Designing a minibinder against a DUF1935 domain

The surface covered by the binder was the edge of a β-sheet, with its neighbouring loops, on a DUF1935 domain-containing protein from Strigomonadinae. It offered exposed backbone for strand pairing, aromatic and aliphatic side chains for packing, and several polar groups. All structures and binding outcomes described here were computed by structure prediction rather than measured.

Target sequence: MTIDEKKRKKGKKGKEEKNAAGEELQVASPPGFLYRLVNHSQGRWYFYNDTKDYVMVVTGYFGPKSLMTCLPPAKMWREMPSGLVLMELVVEPLKTVPMLEGEPKDGFDLRFNAVPVKEAGHLV

Starting binder, 66 residues: ELEVTVPLPPDGDYRITVRSRDGRRFTFTLRNGEVVVAELSDDSIRVVFRNENGELIEIEIFWRLQ

Structure prediction before any mutation:
Amino acid sequence: MTIDEKKRKKGKKGKEEKNAAGEELQVASPPGFLYRLVNHSQGRWYFYNDTKDYVMVVTGYFGPKSLMTCLPPAKMWREMPSGLVLMELVVEPLKTVPMLEGEPKDGFDLRFNAVPVKEAGHLV
Amino acid sequence: ELEVTVPLPPDGDYRITVRSRDGRRFTFTLRNGEVVVAELSDDSIRVVFRNENGELIEIEIFWRLQ
């Protein structure tokens, strides 16, 4: 039942309709937890890296007419000939880092990579 | 039950409590705000709430990286 389900559903097996929000199983072990934090009144984006062992590299692709400024330490450039605005942000473990101020136009796309801080941290 | 403290400059932290009764359902509780929207997708949870200053804050939590 892979619907456009992004909408909440209730009343499945079990009578847990009083519980809120998600009915999806908690992810057992994603490689790192990343939070995108947006204050819509100020138009600012932040990313919070809730992992101890991964650095998160976030890349944003924004429409060419977006009215935005990157915030330190984010980097921004324009890709030609498309005109897209690109931003890159590195978020260290357990840090909240600002990315941008402004409003994207015509949508946006985000990609992120989890880079291990060290490899000696995984033993058998 | 899990509690996550999400530091959000400039004005401090938002504390999001994620409670699970059996590992399949989650309840989101915000200490100083009211949840307006909560959406679950295949790789993230998106919560929009209004803080005590009336500002609209969105938090998207990613738990699957591909």

In the starting model, the binder's sixth strand ran alongside the target, with L56, E58, E60 and F62 making backbone hydrogen bonds to target H40, V38, R36 and L34, respectively. The binder's first strand and the following loop covered target Y35, L37, Y46, Y48 and T96. Each step introduced mutations into the parent, the best design up to that point, and was judged against it.

In the first step, E58Y lowered predicted affinity. The parent's glutamate, in the sixth strand, formed a salt bridge with target R36 and a hydrogen bond with target H40. Tyrosine is bulkier and uncharged, so it could not have replaced the ion pair. The variant could not be placed reliably on the target, leaving this explanation an inference, and the parent was kept.

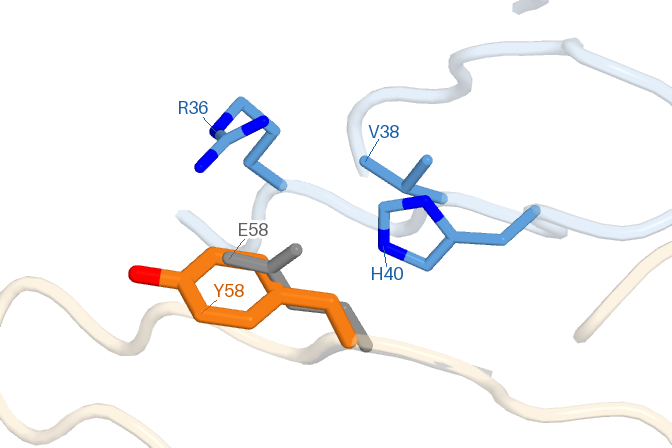
E58Y beside target R36, V38 and H40, with the variant laid onto the parent's pose; the old side chain is gray, the new one orange and the target's residues blue. These views use one predicted model apiece and draw its polar contacts as dashes; a bond that most other predictions lack is treated as absent in the text.

The second step combined L2R and R21L, and predicted binding was improved. L2, in the first strand, had made no lasting contact, whereas arginine formed a salt bridge with target D50 and a hydrogen bond to the backbone of target P30. Loop position 21 had no stable contact before or after. The binder also shifted, bringing its E55 against target N39 and its L8 away from target L37. The new charge pair was a plausible cause, although neither mutation was tested alone. Both were carried forward.

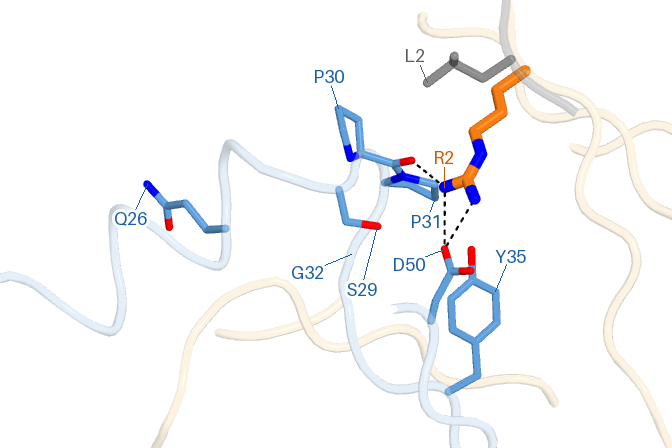
L2R with nearby target residues, including P30, Y35 and D50.

Next came V6L and P7W, both in the first strand, and predicted affinity was higher. Leucine touched the same target residues as valine: Y35, L37 and Y48. Proline had rested on target Y48 and made a backbone hydrogen bond to target T96; tryptophan instead lay against Y46 and T96. Binder F28 and I45 gained contact with target P31, while binder R2 lost its hydrogen bond to P30, L8 left Y46 and I59 left Y35. Larger hydrophobic side chains may have covered this aromatic patch more fully, but their contributions could not be separated. This variant became the parent.

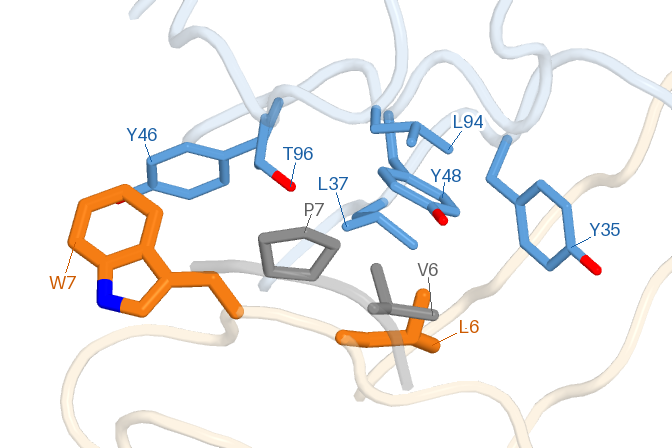
V6L and P7W among target residues including Y35, L37, Y46, Y48 and T96.

L8F, one position further along, was predicted to weaken binding. Leucine was by then touching target L37 again, and phenylalanine did the same. Binder P9 gained a backbone hydrogen bond to target Y46, but binder F26 and F28 lost contact with target P31. The ring thus found no new partner and may have disturbed the fit elsewhere. Leucine stayed.

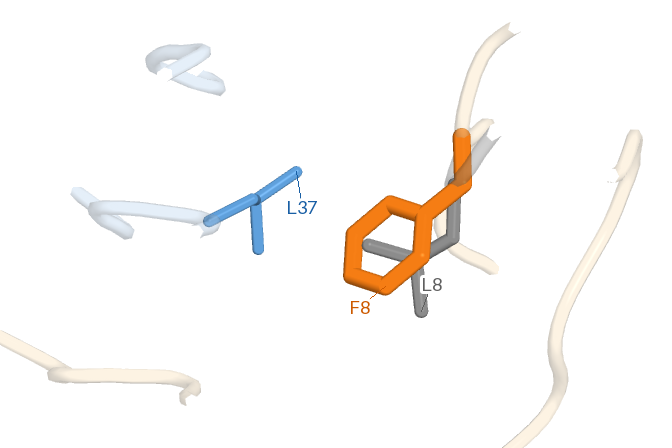
L8F next to target L37.

With I57L and W63T together, predicted affinity was much lower. I57, in the sixth strand, had leaned on target N39, and W63, in the loop after it, had only grazed target P31, G32 and F33. The variant had no dependable binding arrangement. Leucine favors strand geometry less than the β-branched isoleucine, and threonine is far smaller than tryptophan, so either change could have mattered. Neither was retained.

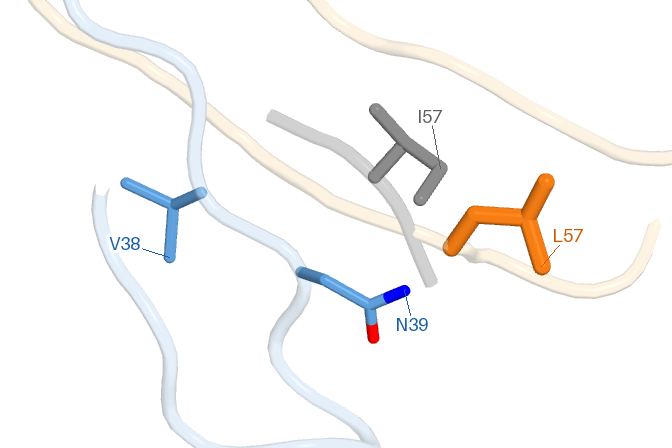
I57L near target V38 and N39, with the variant laid onto the parent's pose.

The next step paired E55L with E58I, and predicted binding was reduced. E55, in the sixth strand, had hydrogen-bonded to target N39 and touched target S41; leucine kept only the S41 contact. I58 preserved the backbone bond to target V38 and sat against V38 and H40, but the R36 salt bridge and H40 hydrogen bond disappeared. Binder F26 and R64 picked up target P30 and K15, while binder F28 left P31. Hydrophobic contact apparently could not replace the polar interactions, and the pair was discarded.

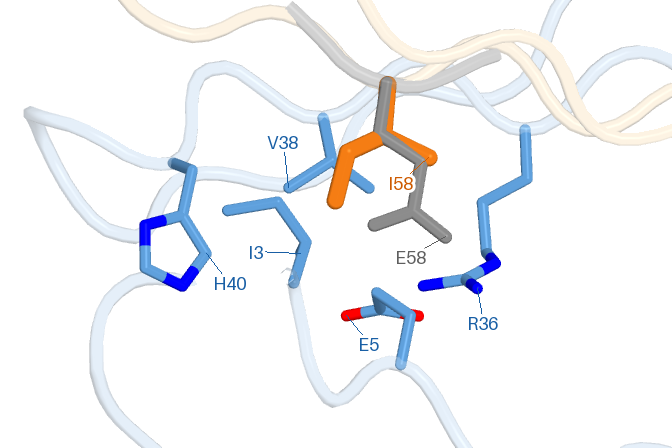
E58I with surrounding target residues, including R36, V38 and H40.

F28Y, in the third strand, gave lower predicted affinity. Phenylalanine had rested against target P31, whereas tyrosine merely brushed P31 and G32. Binder W63 gained contact with P31, but binder I45 and I61 lost theirs, and I61 also left G32. The added hydroxyl may have unsettled the nonpolar cluster around the target's proline. The parent stood.

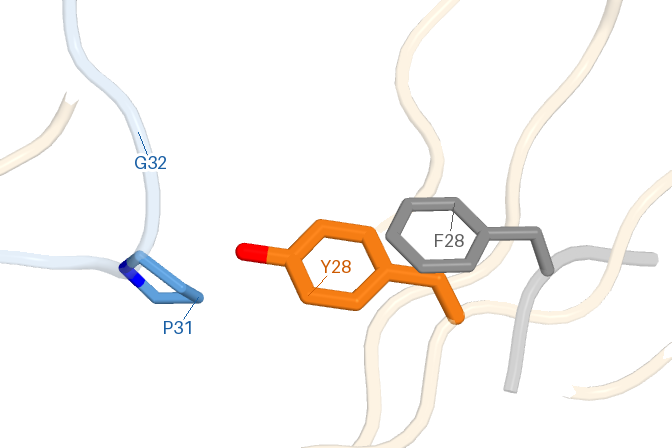
F28Y beside target P31 and G32.

E1Q was predicted to strengthen binding. Neither the glutamate nor the glutamine at the binder's N-terminus held a steady contact with the target. The mutation removed a negative charge, but the contacts did not explain the result. Q1 was carried forward.

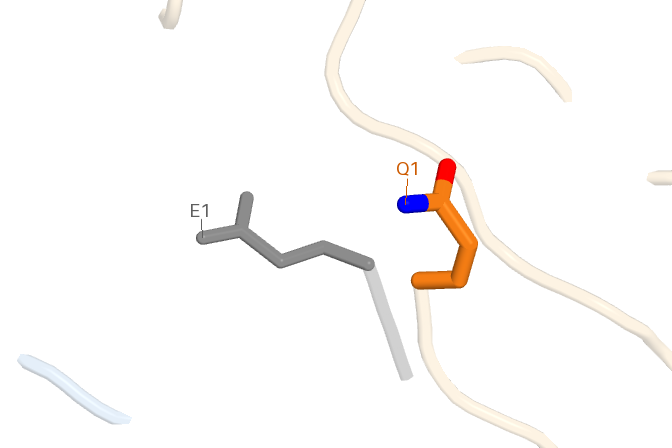
E1Q, with no target residue close enough to be drawn.

L8F was then tried on this parent, and predicted binding was greatly reduced. Phenylalanine again took over leucine's contact with target L37, while the adjacent binder W7 lost its contact with target Y46. The losses differed from those of the earlier attempt, but both suggested that the ring was accommodated at the expense of other packing. It was not kept.

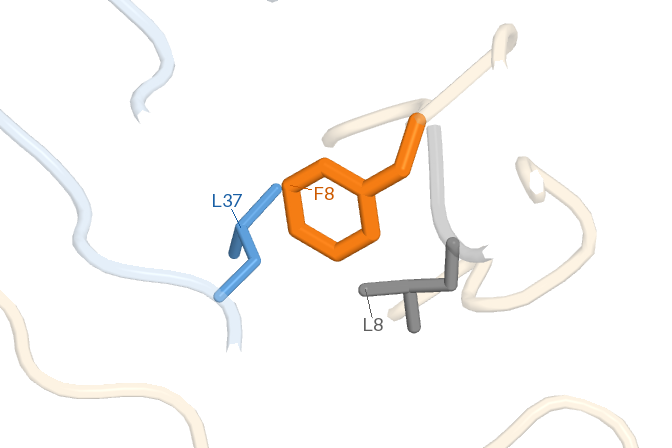
L8F next to target L37, with the parent laid onto the new pose.

Combining E55D with W63T made predicted affinity much lower. In this parent, E55 touched target S41 and hydrogen-bonded to target Q42, while W63 lay lightly against target V27, P31, G32 and F33. No trustworthy complex emerged for the variant. The shorter aspartate might have failed to reach Q42, but its effect could not be separated from the loss of tryptophan. Both mutations were dropped.

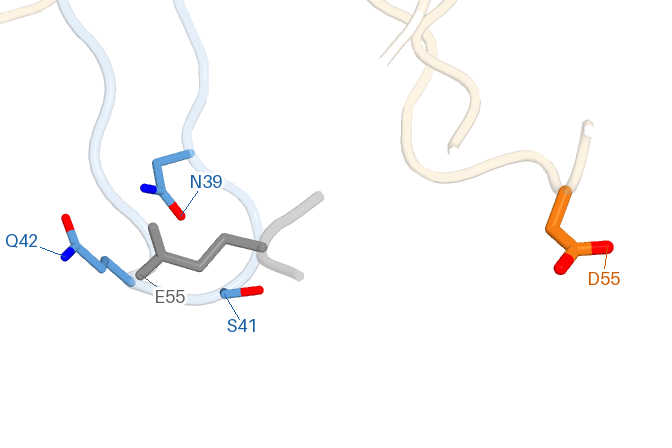
E55D near target N39, S41 and Q42, with the variant laid onto the parent's pose.

L8F together with T27E was predicted to weaken binding. Position 27, in the third strand, had no persistent target contact as either residue. F8 now reached target Y46 as well as L37, and binder V4 and W63 gained target Y48 and P31. However, binder L6 left Y35, W7 left Y46, and E55 lost its hydrogen bond to Q42. The ring again seemed to trade away existing contacts, and the parent was retained.

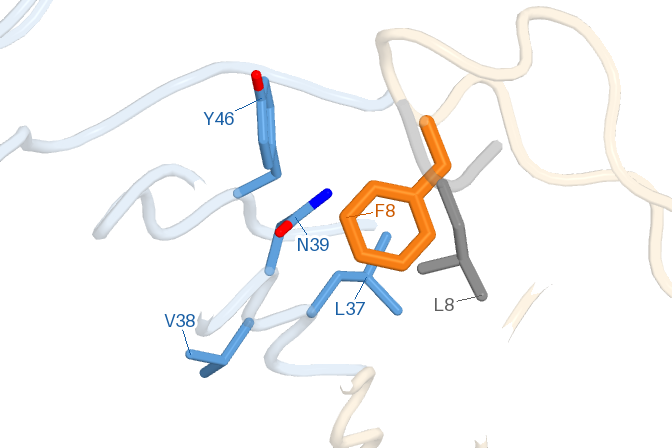
L8F with target L37, V38, N39 and Y46.

When W63T was made alone, predicted binding was sharply reduced. Tryptophan had only skimmed target V27, P31, G32 and F33, yet with threonine the position of the binder became uncertain. This mutation could therefore have accounted for the large losses in both earlier pairs containing it. Such light contacts did not explain the size of the effect; the indole may have supported the binder's own structure at the end of the pairing strand. W63 remained.

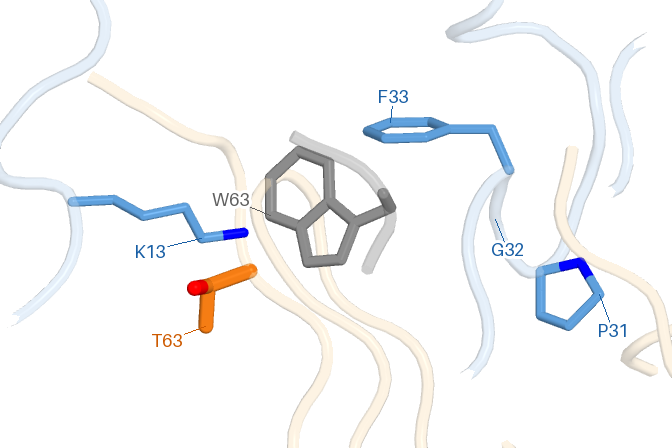
W63T near target K13, P31, G32 and F33, with the variant laid onto the parent's pose.

E58D gave much lower predicted affinity. Aspartate kept the charge of the glutamate that engaged target R36 and H40, but was one methylene shorter, and the model found no convincing placement for the variant. Taken with the tyrosine and isoleucine variants, this suggested that the position needed both charge and reach. Glutamate was kept.

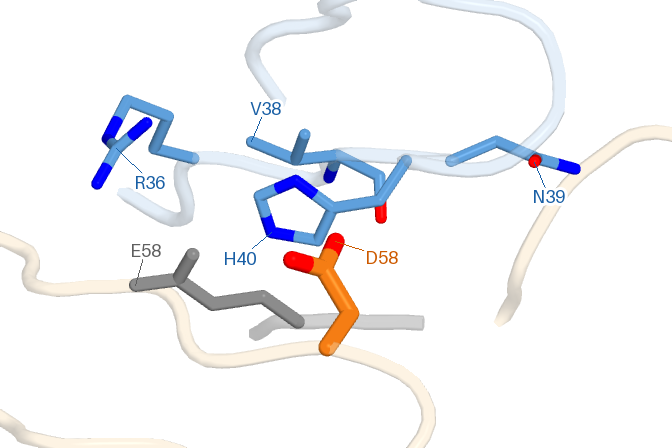
E58D beside target R36, V38, N39 and H40, with the variant laid onto the parent's pose.

F28M was predicted to weaken binding greatly. Phenylalanine made only glancing contact with target P31 in this parent, and methionine had no steady partner on the target. Binder R2 gained contact with target P30, while binder W7 lost Y46. Since both tyrosine and methionine fared worse, a rigid, wholly nonpolar ring may have been needed to organize this part of the binder. The mutation was set aside.

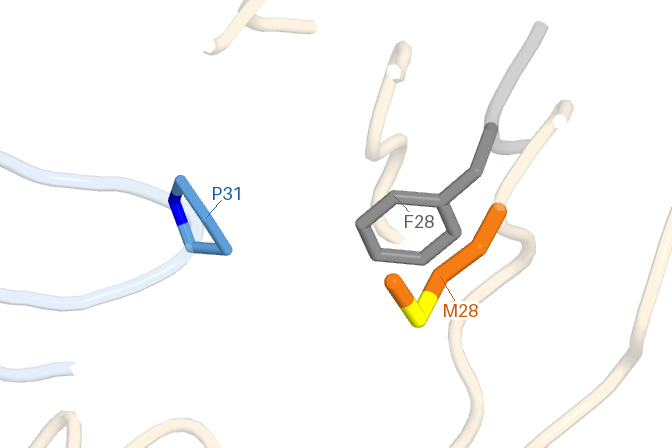
F28M near target P31.

For D43L with E58Y, predicted affinity was far lower. Loop position 43 held no regular target contact in either form. Y58 kept the backbone bond to target V38 and lay against that residue, but lacked glutamate's interactions with R36 and H40. Along the same strand, binder E55 lost its hydrogen bond to Q42, L56 its backbone bond to S41, and E60 its packing against R36. This was consistent with E58 anchoring the strand, although D43L may have contributed. The parent was unchanged.

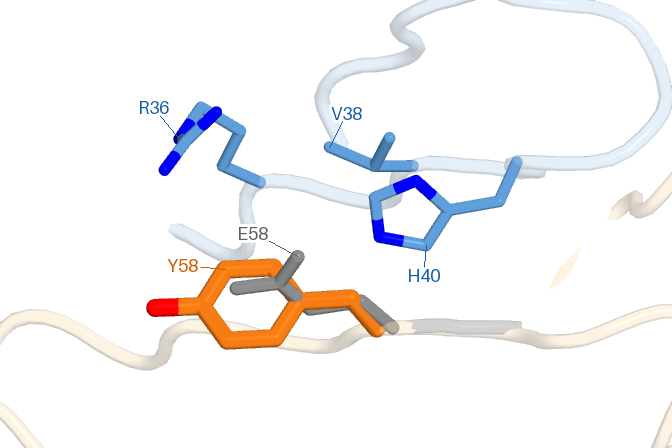
E58Y beside target R36, V38 and H40, with the parent laid onto the new pose.

L8F and W63T were then combined, and predicted binding was strongly reduced. The variant had no reliable pose in which to follow the former contacts of L8 with target L37 or of W63 with target V27 and P31 to F33. Each mutation had been unfavorable alone, and neither rescued the other. The pair was not adopted.

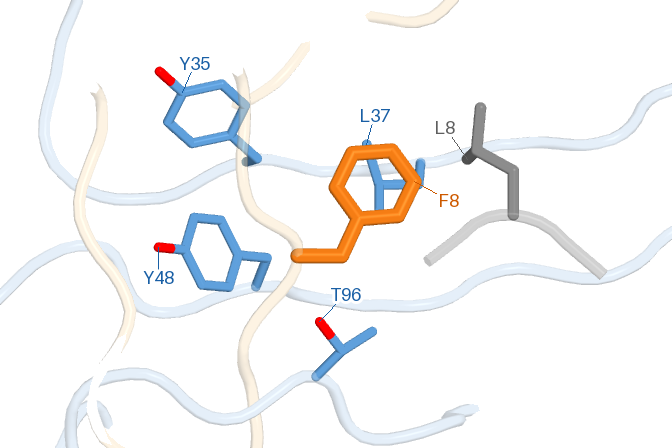
L8F near target Y35, L37, Y48 and T96, with the variant laid onto the parent's pose.

P10S lowered predicted affinity by a wide margin. This proline, in the loop after the first strand, had just brushed target N39 and Q42, and the serine variant could not be positioned with confidence. Proline restricts the backbone, so it may have held the preceding residues in place against the target. It was retained.

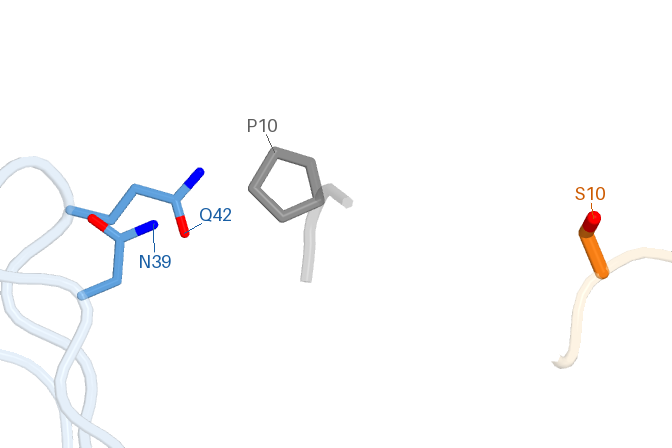
P10S near target N39 and Q42, with the variant laid onto the parent's pose.

R2S with I57L was predicted to weaken binding severely. Serine exchanged arginine's salt bridge with target D50 for a hydrogen bond to the backbone of target S29. L57 touched target N39 as isoleucine had, and the binder shifted on the target. The lost ion pair was the more obvious explanation, but I57L was never tested alone. Neither mutation was carried forward.

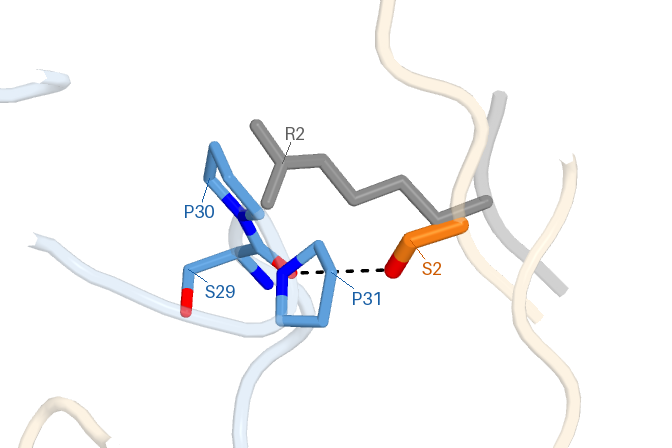
R2S near target S29, P30 and P31, with the parent laid onto the new pose.

The best design overall was the parent established by E1Q, which also carried L2R, V6L, P7W and R21L. Its predicted affinity was much higher than that of the starting binder, and its interface was modelled with confidence.

Final binder: QREVTLWLPPDGDYRITVRSLDGRRFTFTLRNGEVVVAELSDDSIRVVFRNENGELIEIEIFWRLQ

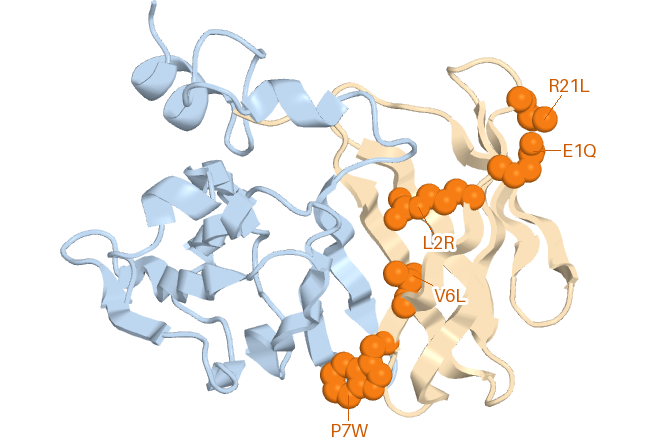
The whole final complex, with the target in pale blue, the binder in pale orange and the side chains that differ from the start as orange spheres.

For this target, the predictions favored a strand running from binder L56 to F62, paired with the target backbone from F33 to S41. Its polar side chains were glutamates: E58 and E60 facing target R36, and E55 reaching target Q42. Hydrophobic residues completed it, with I59 on target L37, I61 on target P31, G32 and Y35, and F62 on target L34 and F112. The target's tyrosine-rich patch suited binder V4, L6, W7, L8 and P9, and target D50 suited an arginine at binder position 2. Around target P31, the preferred design placed nonpolar V18, F26 and I45.

The predictions argued against shortening or neutralizing binder E58 and against enlarging L8 to phenylalanine. They also favored keeping P10, F28 and W63, whose replacements reduced predicted binding even though these residues made only light contact with the target in the final design.